# Changing a nanobody against hydroxymyristoyl-ACP dehydratase

Target, hydroxymyristoyl-ACP dehydratase from Bacteroidaceae: MLLENFYKIIHIKEREDGKQEIEIELNPGHVLYQGHFPGQPVVPGVCTLQIIKESAEQIASQPLQYVQIASSKFLSAINPLETPLLQLFIRLEKTEEHLFKLQAEGICNGKEFIKLKAVLMASKYQ

Starting nanobody: QVQLVESGGGLVQAEGSLRLSCLVSGDFSNYYFMGWYRQAPGKQREFVARITKFGSTDYADSVRGRFTISKDNSKKTLYLQMGSLQPEDTAVYYCRLRGYDDYWGQGTQVTVSS

Predicted complex (target, then binder):
């Protein structure tokens, strides 16, 4: 599955608390939604994990890979036809050479849809 | 959630050997870094050895060539084989499991007599 044309990052803003705020626009016409699900499109949870990883890659300016999902809570479904706009709040902290601690929260239409705690690693180091 | 229990410490004469073990209760193979640290009296805790989940290793210069870190995923156990021990190696040795959270064992005393 190609995530190209699935979404775009509208902008990234650093908050005073050190978190990055990322505004995401989904593409409601993406071919993935023809199968997931006909008549009622839903963003797959794995796609939200991919969007968060790619947002973290923008913040860190380098390719990253998940090396641990410590917790993931999928709190609500996203229908891109109801609203294509997501807000992500990401704290990305370098903890060792080539390792990053990730905290992420996602908001869609005033509702939290994901809370994520993970460890990412620079892909070139692997 | 995750507990680490070190064993294998004790008193040994200089030039002797010891093998430390760290038994992990809970998730073991998902963590990227596993390692050993030590703390001598009056000193800060210092890095000794590290192994990644893919088997890549790294050592402090003071122990390189004398100590070997290894792991056994099926036994959920991290090992430190210590050879050519010197009195300067006397310390409490701690295992560490590093992921999103940082887990440490309670430590095992290693004492090297001259």
């Amino acid at each position: 599955m190609l995530l190209e044309n699935f979404y775009k990052i509208i902008h990234i803003k650093e908050r005073e608390d050190g978190k990055q705020e990322i505004e995401i626009e989904l593409n409601p016409g993406h071919v993935l939604y023809q199968g997931h699900f006909p008549g009622q499109p839903v963003v797959p949870g794995v796609c939200t994990l991919q969007i968060i990883k790619e947002s973290a890659e923008q913040i860190a300016s380098q390719p990253l890979q998940y090396v641990q999902i410590a917790s993931s809570k999928f709190l609500s479904a996203i229908n891109p036809l109801e609203t294509p706009l997501l807000q992500l709040f990401i704290r990305l902290e370098k903890t060792e050479e080539h390792l990053f601690k990730l905290q992420a929260e996602g908001i869609c239409n005033g509702k939290e849809f994901i809370k994520l705690k993970a460890v990412l690693m620079a892909s070139k180091y692997q | 959630q995750v507990q680490l229990v070190e064993s294998g410490g004790g008193l040994v004469q200089a030039e002797g050997s010891l093998r430390l073990s760290c038994l992990v209760s809970g998730d073991f193979s998902n963590y990227y870094f596993m390692g050993w640290y030590r703390q001598a009296p009056g000193k800060q805790r210092e890095f000794v050895a590290r192994i990644t989940k893919f088997g890549s290793t790294d050592y402090a210069d003071s122990v390189r060539g004398r100590f070997t870190i290894s792991k056994d995923n099926s036994k959920k156990t991290l090992y430190l084989q210590m050879g050519s021990l010197q009195p300067e190696d006397t310390a409490v040795y701690y295992c560490r499991l590093r992921g999103y959270d940082d887990y440490w064992g309670q430590g095992t005393q290693v004492t090297v007599s001259s």

Numbering runs sequentially along each chain, without an antibody scheme. Every structure and outcome here was computed, and none was measured.

The site lay mostly on target strands, where hydrophobic Val67, Leu99, Val119 and Met121 sat alongside polar Gln68 and acidic Glu96. The binder met it with all three binding loops, CDR1 to CDR3. The starting design was the first running best, and only improvements were carried forward.

## Glycine 99 to phenylalanine

Binder Gly99, in CDR3, grazed target Gln68 and Val119. With phenylalanine installed, the design was predicted to be an inferior binder. No reliable pose emerged, but the ring may have lacked room, or the loop may have needed glycine's flexibility.

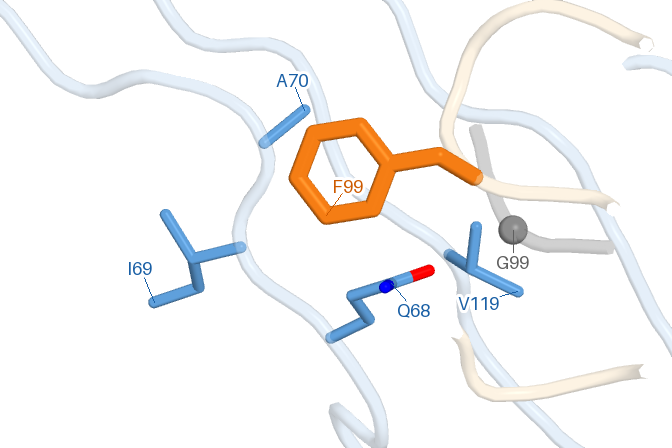
Glycine 99 (gray) to phenylalanine (orange), with target Gln68 and Val119 (blue). Only one of the repeated predictions is pictured each time, with dashes for its possible hydrogen bonds; only those that persist from model to model count as bonds in the text.

## Tyrosine 32 to tryptophan

Binder Tyr32, in CDR1, rested against target Leu99 and Met121. The tryptophan substitution reduced predicted affinity. Its placement was uncertain; perhaps the larger ring crowded this hydrophobic patch.

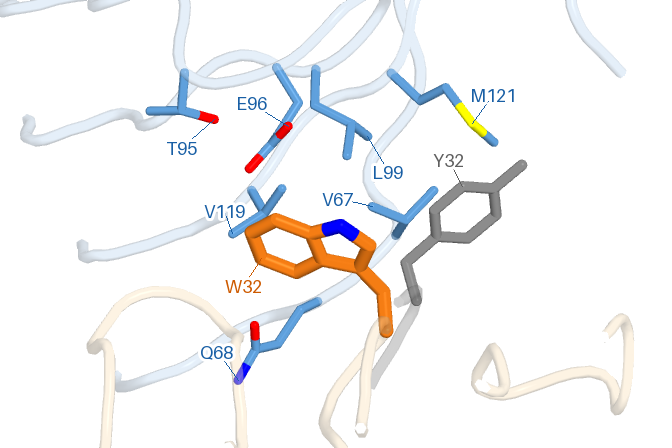
Tyrosine 32 to tryptophan, with target Val67, Leu99 and Met121.

## Tyrosine 32 to arginine

Arginine next replaced the same tyrosine beside target Leu99 and Met121. The variant's computed affinity decreased. Its contacts were unresolved, but a charge would plausibly be costly among nonpolar side chains.

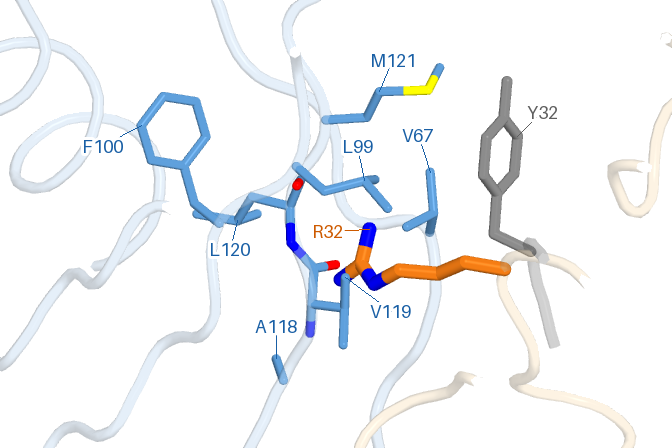
Tyrosine 32 to arginine, overlaid on the earlier pose, with target Leu99 and Met121.

## Tyrosine 31 to leucine

Binder Tyr31, in CDR1, only brushed target Gln68. With leucine, the binder was expected to bind about as tightly, so tyrosine stayed. The pose was uncertain, but the result suggested that this ring contributed little.

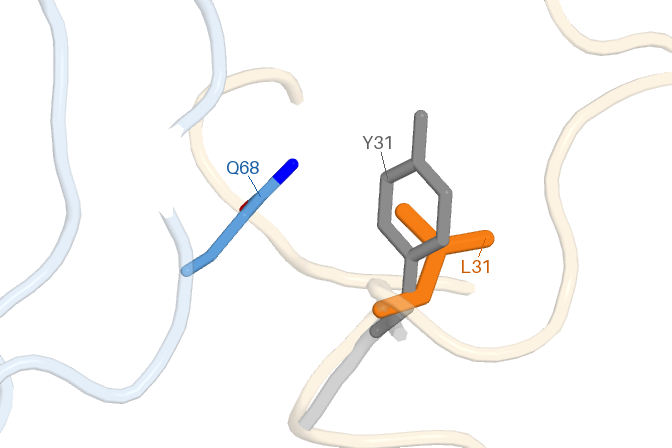
Tyrosine 31 to leucine, with target Gln68.

## Tyrosine 32 to aspartate, tyrosine 100 to arginine

Binder Tyr32 touched target Leu99 and Met121. In CDR3, Tyr100 lay against target Ala70, Lys101, Gln103, Lys117 and Ala118. With both replaced, the model indicated a poorer binder. It gave no dependable pose, and either new charge could have disrupted packing.

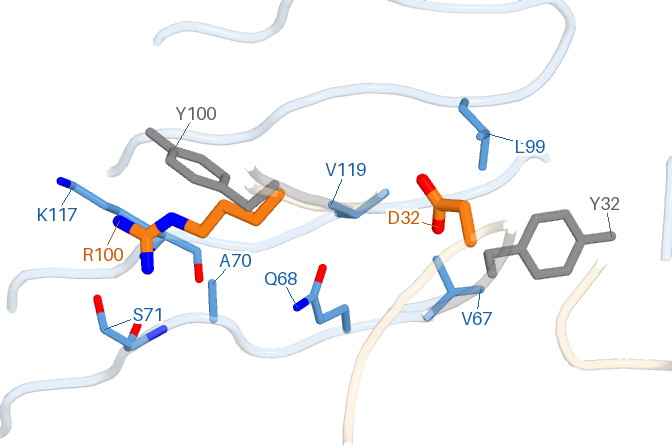
Tyrosine 32 to aspartate and tyrosine 100 to arginine, on the earlier pose, with target Leu99 and Lys117.

## Tyrosine 100 to serine

Besides packing, binder Tyr100 hydrogen-bonded to target Gln103 and made backbone hydrogen bonds with target Gln68 and Lys101. Substituting serine lowered predicted affinity. The new contacts were unclear, but serine retains a hydroxyl, so the ring's surface and reach probably mattered.

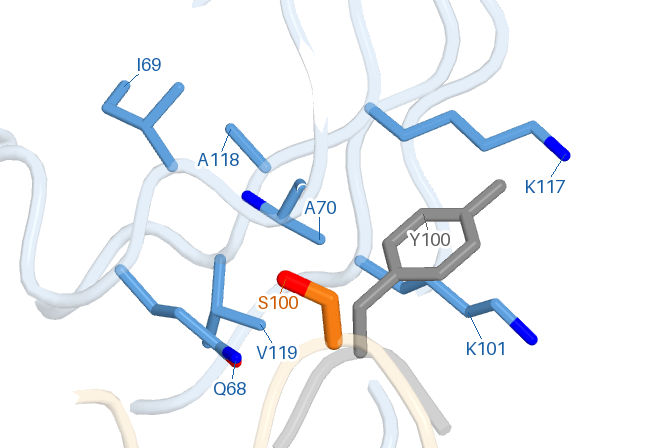
Tyrosine 100 to serine, on the earlier pose, with target Ala70, Lys101 and Lys117.

## Lysine 53 to tyrosine

Binder Lys53, in CDR2, hydrogen-bonded to the backbone of target Val67. The tyrosine variant's modelled affinity fell. It could not be placed reliably; a rigid ring may have been unable to reproduce the flexible lysine's bond.

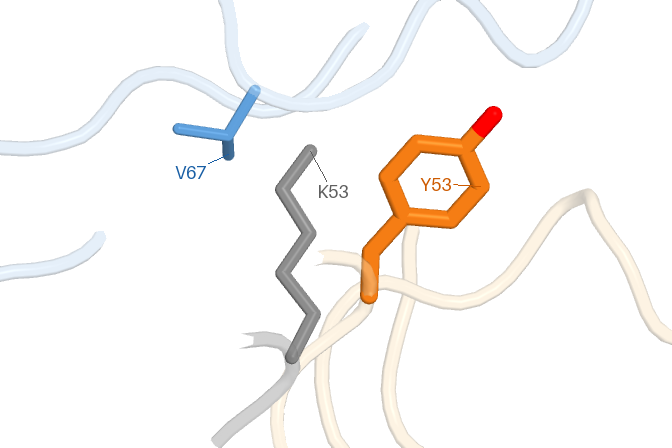
Lysine 53 to tyrosine, with target Val67.

## Arginine 96 to asparagine, tyrosine 100 to aspartate

Binder Arg96, in CDR3, formed a salt bridge with target Glu96, while binder Tyr100 packed around target Ala70 and Lys117. With both changes, weaker binding was expected. The pose was unresolved, and losing either the charge pair or the ring could have been responsible.

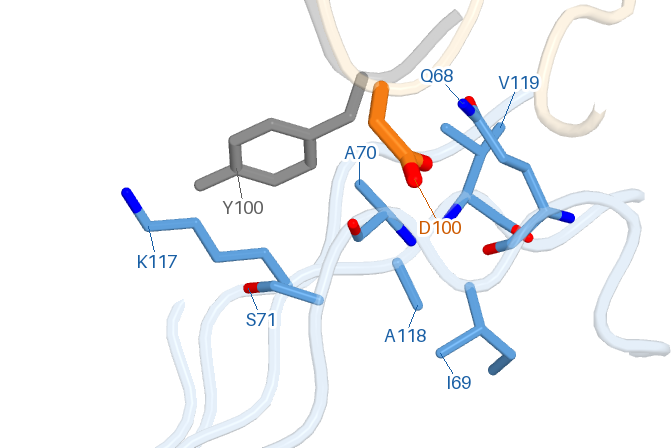
Tyrosine 100 to aspartate, on the earlier pose, with target Ala70 and Lys117.

## Tyrosine 32 to aspartate, tyrosine 100 to histidine

These binder tyrosines met the patches around target Leu99 and Lys117, respectively. With aspartate and histidine installed, the prediction was an inferior binder. No trustworthy pose resulted. Histidine kept an aromatic ring, but its effect could not be separated from that of the new charge.

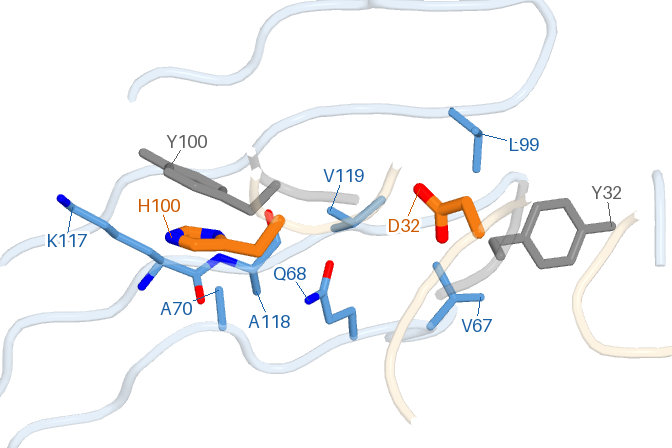
Tyrosine 32 to aspartate and tyrosine 100 to histidine, on the earlier pose, with target Leu99 and Lys117.

## Serine 56 to lysine

Binder Ser56, in CDR2, had no consistent target contact. The lysine substitution enhanced predicted affinity, and this design became the running best. Lysine just reached target Tyr125, while binder Phe33 lost its packing against target Glu96. The longer side chain may have helped, though so faint a contact hardly explained the gain.

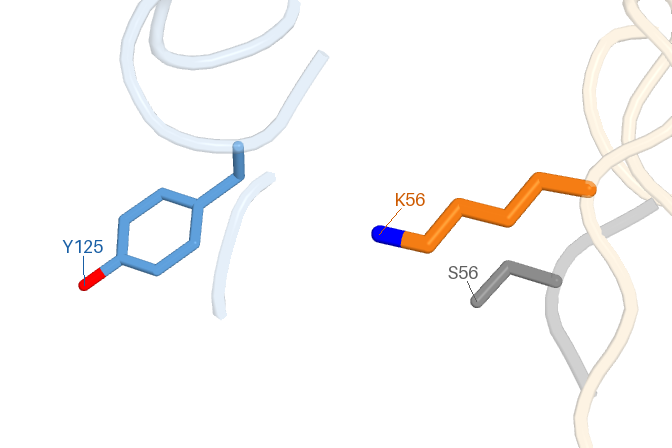
Serine 56 to lysine, with target Tyr125.

## Asparagine 30 to arginine, lysine 56 to serine

Binder Asn30, in CDR1, touched target Gln68 and hydrogen-bonded to the target's Ile69 backbone; binder Lys56 grazed target Tyr125. The variant's computed affinity decreased sharply. Its pose was uncertain. Restoring serine undid the previous change, and arginine may also have broken asparagine's short-range bond.

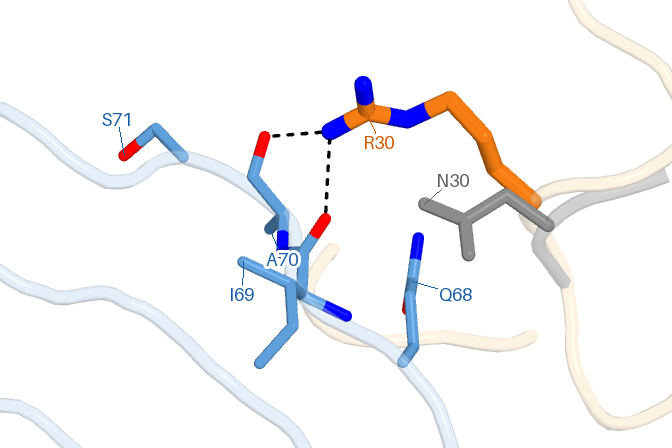
Asparagine 30 to arginine, with target Gln68 and Ile69.

## Tyrosine 32 to valine

In the running best, binder Tyr32 lay against target Val67 and Met121 and hydrogen-bonded to target Gln126. With valine, the binder was expected to bind far more tightly, and the change was kept alongside Lys56.

Valine nestled against target Val67, Leu99 and Val119. Binder Asn30 gained hydrogen bonds to target Gln68, including a backbone bond, while binder Lys53 lost its bond to target Val67. A compact hydrophobic residue probably fitted better than large or charged ones, letting CDR1 settle against the strand.

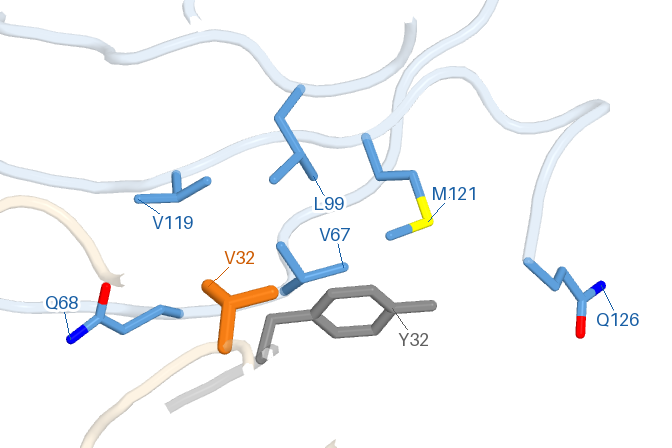
Tyrosine 32 to valine, with target Val67, Leu99 and Val119.

## Tyrosine 31 to tryptophan, arginine 98 to leucine

Binder Tyr31 skimmed target Gln68. In CDR3, Arg98 hydrogen-bonded to target Thr95 and formed a salt bridge with target Glu96. With both changes installed, the design was predicted to be a superior binder and became the running best.

Tryptophan found no stable contact, whereas leucine packed against target Thr95, Glu96 and Leu99. Binder Val32 gained contact with target Gln68, and binder Phe33 with target Glu96 and Tyr125. Binder Asn30 kept only its backbone bond with target Gln68. The added packing may have outweighed the lost polar contacts, but neither change was tested alone.

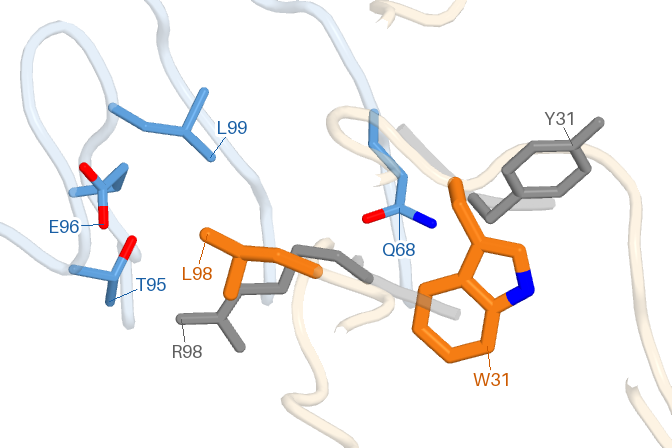
Tyrosine 31 to tryptophan and arginine 98 to leucine, with target Gln68, Thr95, Glu96 and Leu99.

## Arginine 50 to leucine, tyrosine 100 to glutamine

Binder Arg50, in CDR2, made a salt bridge with target Glu96 and a hydrogen bond to target Tyr125. Binder Tyr100 still covered the patch around target Ala70 and Lys117. The substitutions greatly reduced predicted affinity. No reliable pose remained; the missing charge, the missing ring or both could have been the cause.

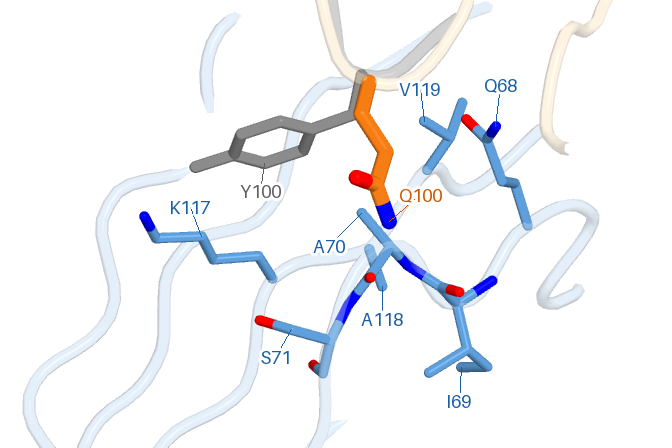
Tyrosine 100 to glutamine, on the earlier pose, with target Ala70, Lys117 and Val119.

## Phenylalanine 33 to arginine, leucine 98 to glutamate

Binder Phe33, in CDR1, touched target Glu96, Leu99 and Tyr125, and binder Leu98 touched target Thr95, Glu96 and Leu99. The variant's modelled affinity decreased.

The new arginine formed a salt bridge with target Glu96, but the glutamate put a like charge nearby, and binder Tyr37 and Arg50 lost their bonds to that residue. Repulsion and lost contacts probably outweighed both the new bridge and the contacts that binder Asn30 regained.

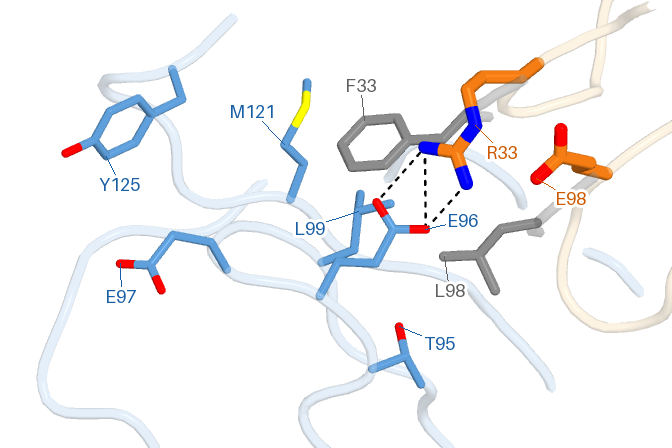
Phenylalanine 33 to arginine and leucine 98 to glutamate, with target Glu96, Leu99 and Tyr125.

## Valine 32 to leucine, lysine 56 to leucine

Binder Val32 contacted target Val67, Gln68, Leu99 and Val119, and binder Lys56 by now rested on target Tyr125 and Gln126. With both leucines, the binder was expected to bind far less tightly.

Binder Leu32 touched only target Val67 and Val119, and Leu56 had no lasting partner. Binder Phe33 and Thr52 let go of target Tyr125, and binder Lys53 lost its bond to target Val67, which had returned in the running best. Either leucine might have unseated the loops.

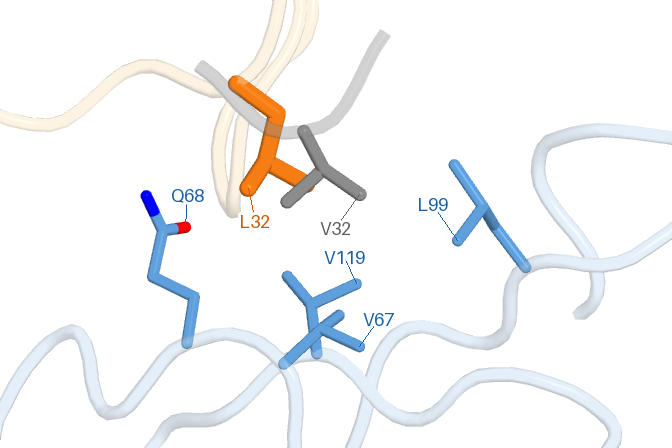
Valine 32 to leucine, with target Val67, Leu99 and Val119.

## Phenylalanine 54 to leucine, glycine 99 to glutamate

Binder Phe54, in CDR2, sat against target Val67 and Met121, while binder Gly99 brushed target Gln68 and Val119. With both replaced, a much poorer binder was predicted. Its pose was unresolved. Lost aromatic packing could have contributed, as could a side chain at position 99, where phenylalanine had also been unfavorable.

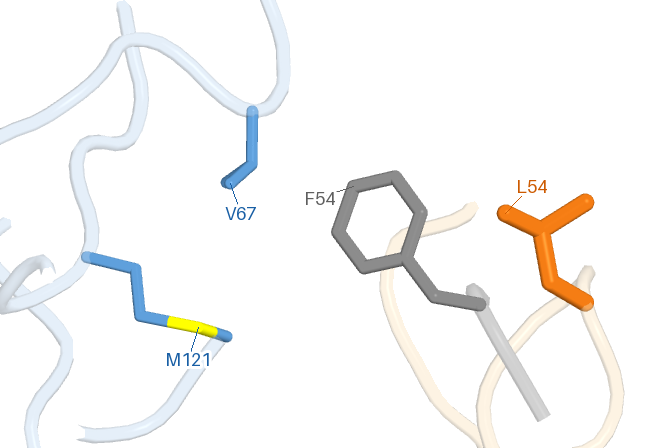
Phenylalanine 54 to leucine, with target Val67 and Met121.

## The final design and what the target wants

The overall best combined serine 56 to lysine, tyrosine 32 to valine, tyrosine 31 to tryptophan and arginine 98 to leucine. It was predicted to bind far better than the start, with a confidently modelled interface.

Final nanobody: QVQLVESGGGLVQAEGSLRLSCLVSGDFSNWVFMGWYRQAPGKQREFVARITKFGKTDYADSVRGRFTISKDNSKKTLYLQMGSLQPEDTAVYYCRLLGYDDYWGQGTQVTVSS

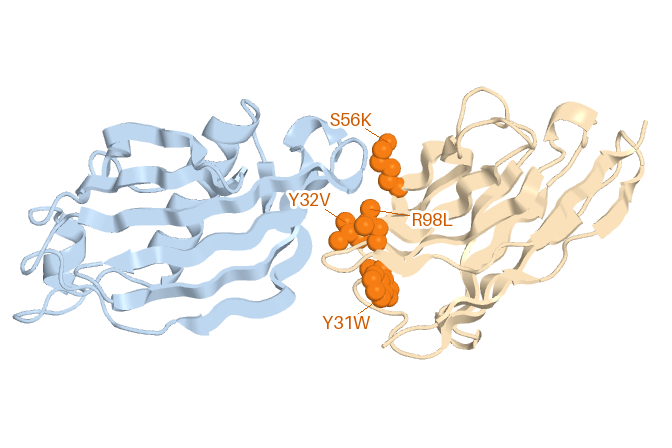
The final complex, with the target pale blue, the binder pale orange and the changed side chains as orange spheres.

The predictions favored compact, hydrophobic valine at binder position 32, facing target Val67, Leu99 and Val119. Single changes also supported tyrosine at 100 for packing and hydrogen bonding, glycine at 99, and long, basic lysines at 53 and 56. Position 31 appeared tolerant.

Less directly, paired changes favored binder Phe33, Phe54 and Leu98 for packing, Asn30 beside target Gln68, and Arg50 opposite target Glu96. In the final model, binder Arg96 and framework Tyr37 also bonded to that glutamate, while binder Thr52 and Asp58 helped hold target Tyr125.

The predictions argued against large or charged residues at binder position 32, bulk at 99 and loss of the tyrosine at 100, and probably against an acidic side chain beside target Glu96.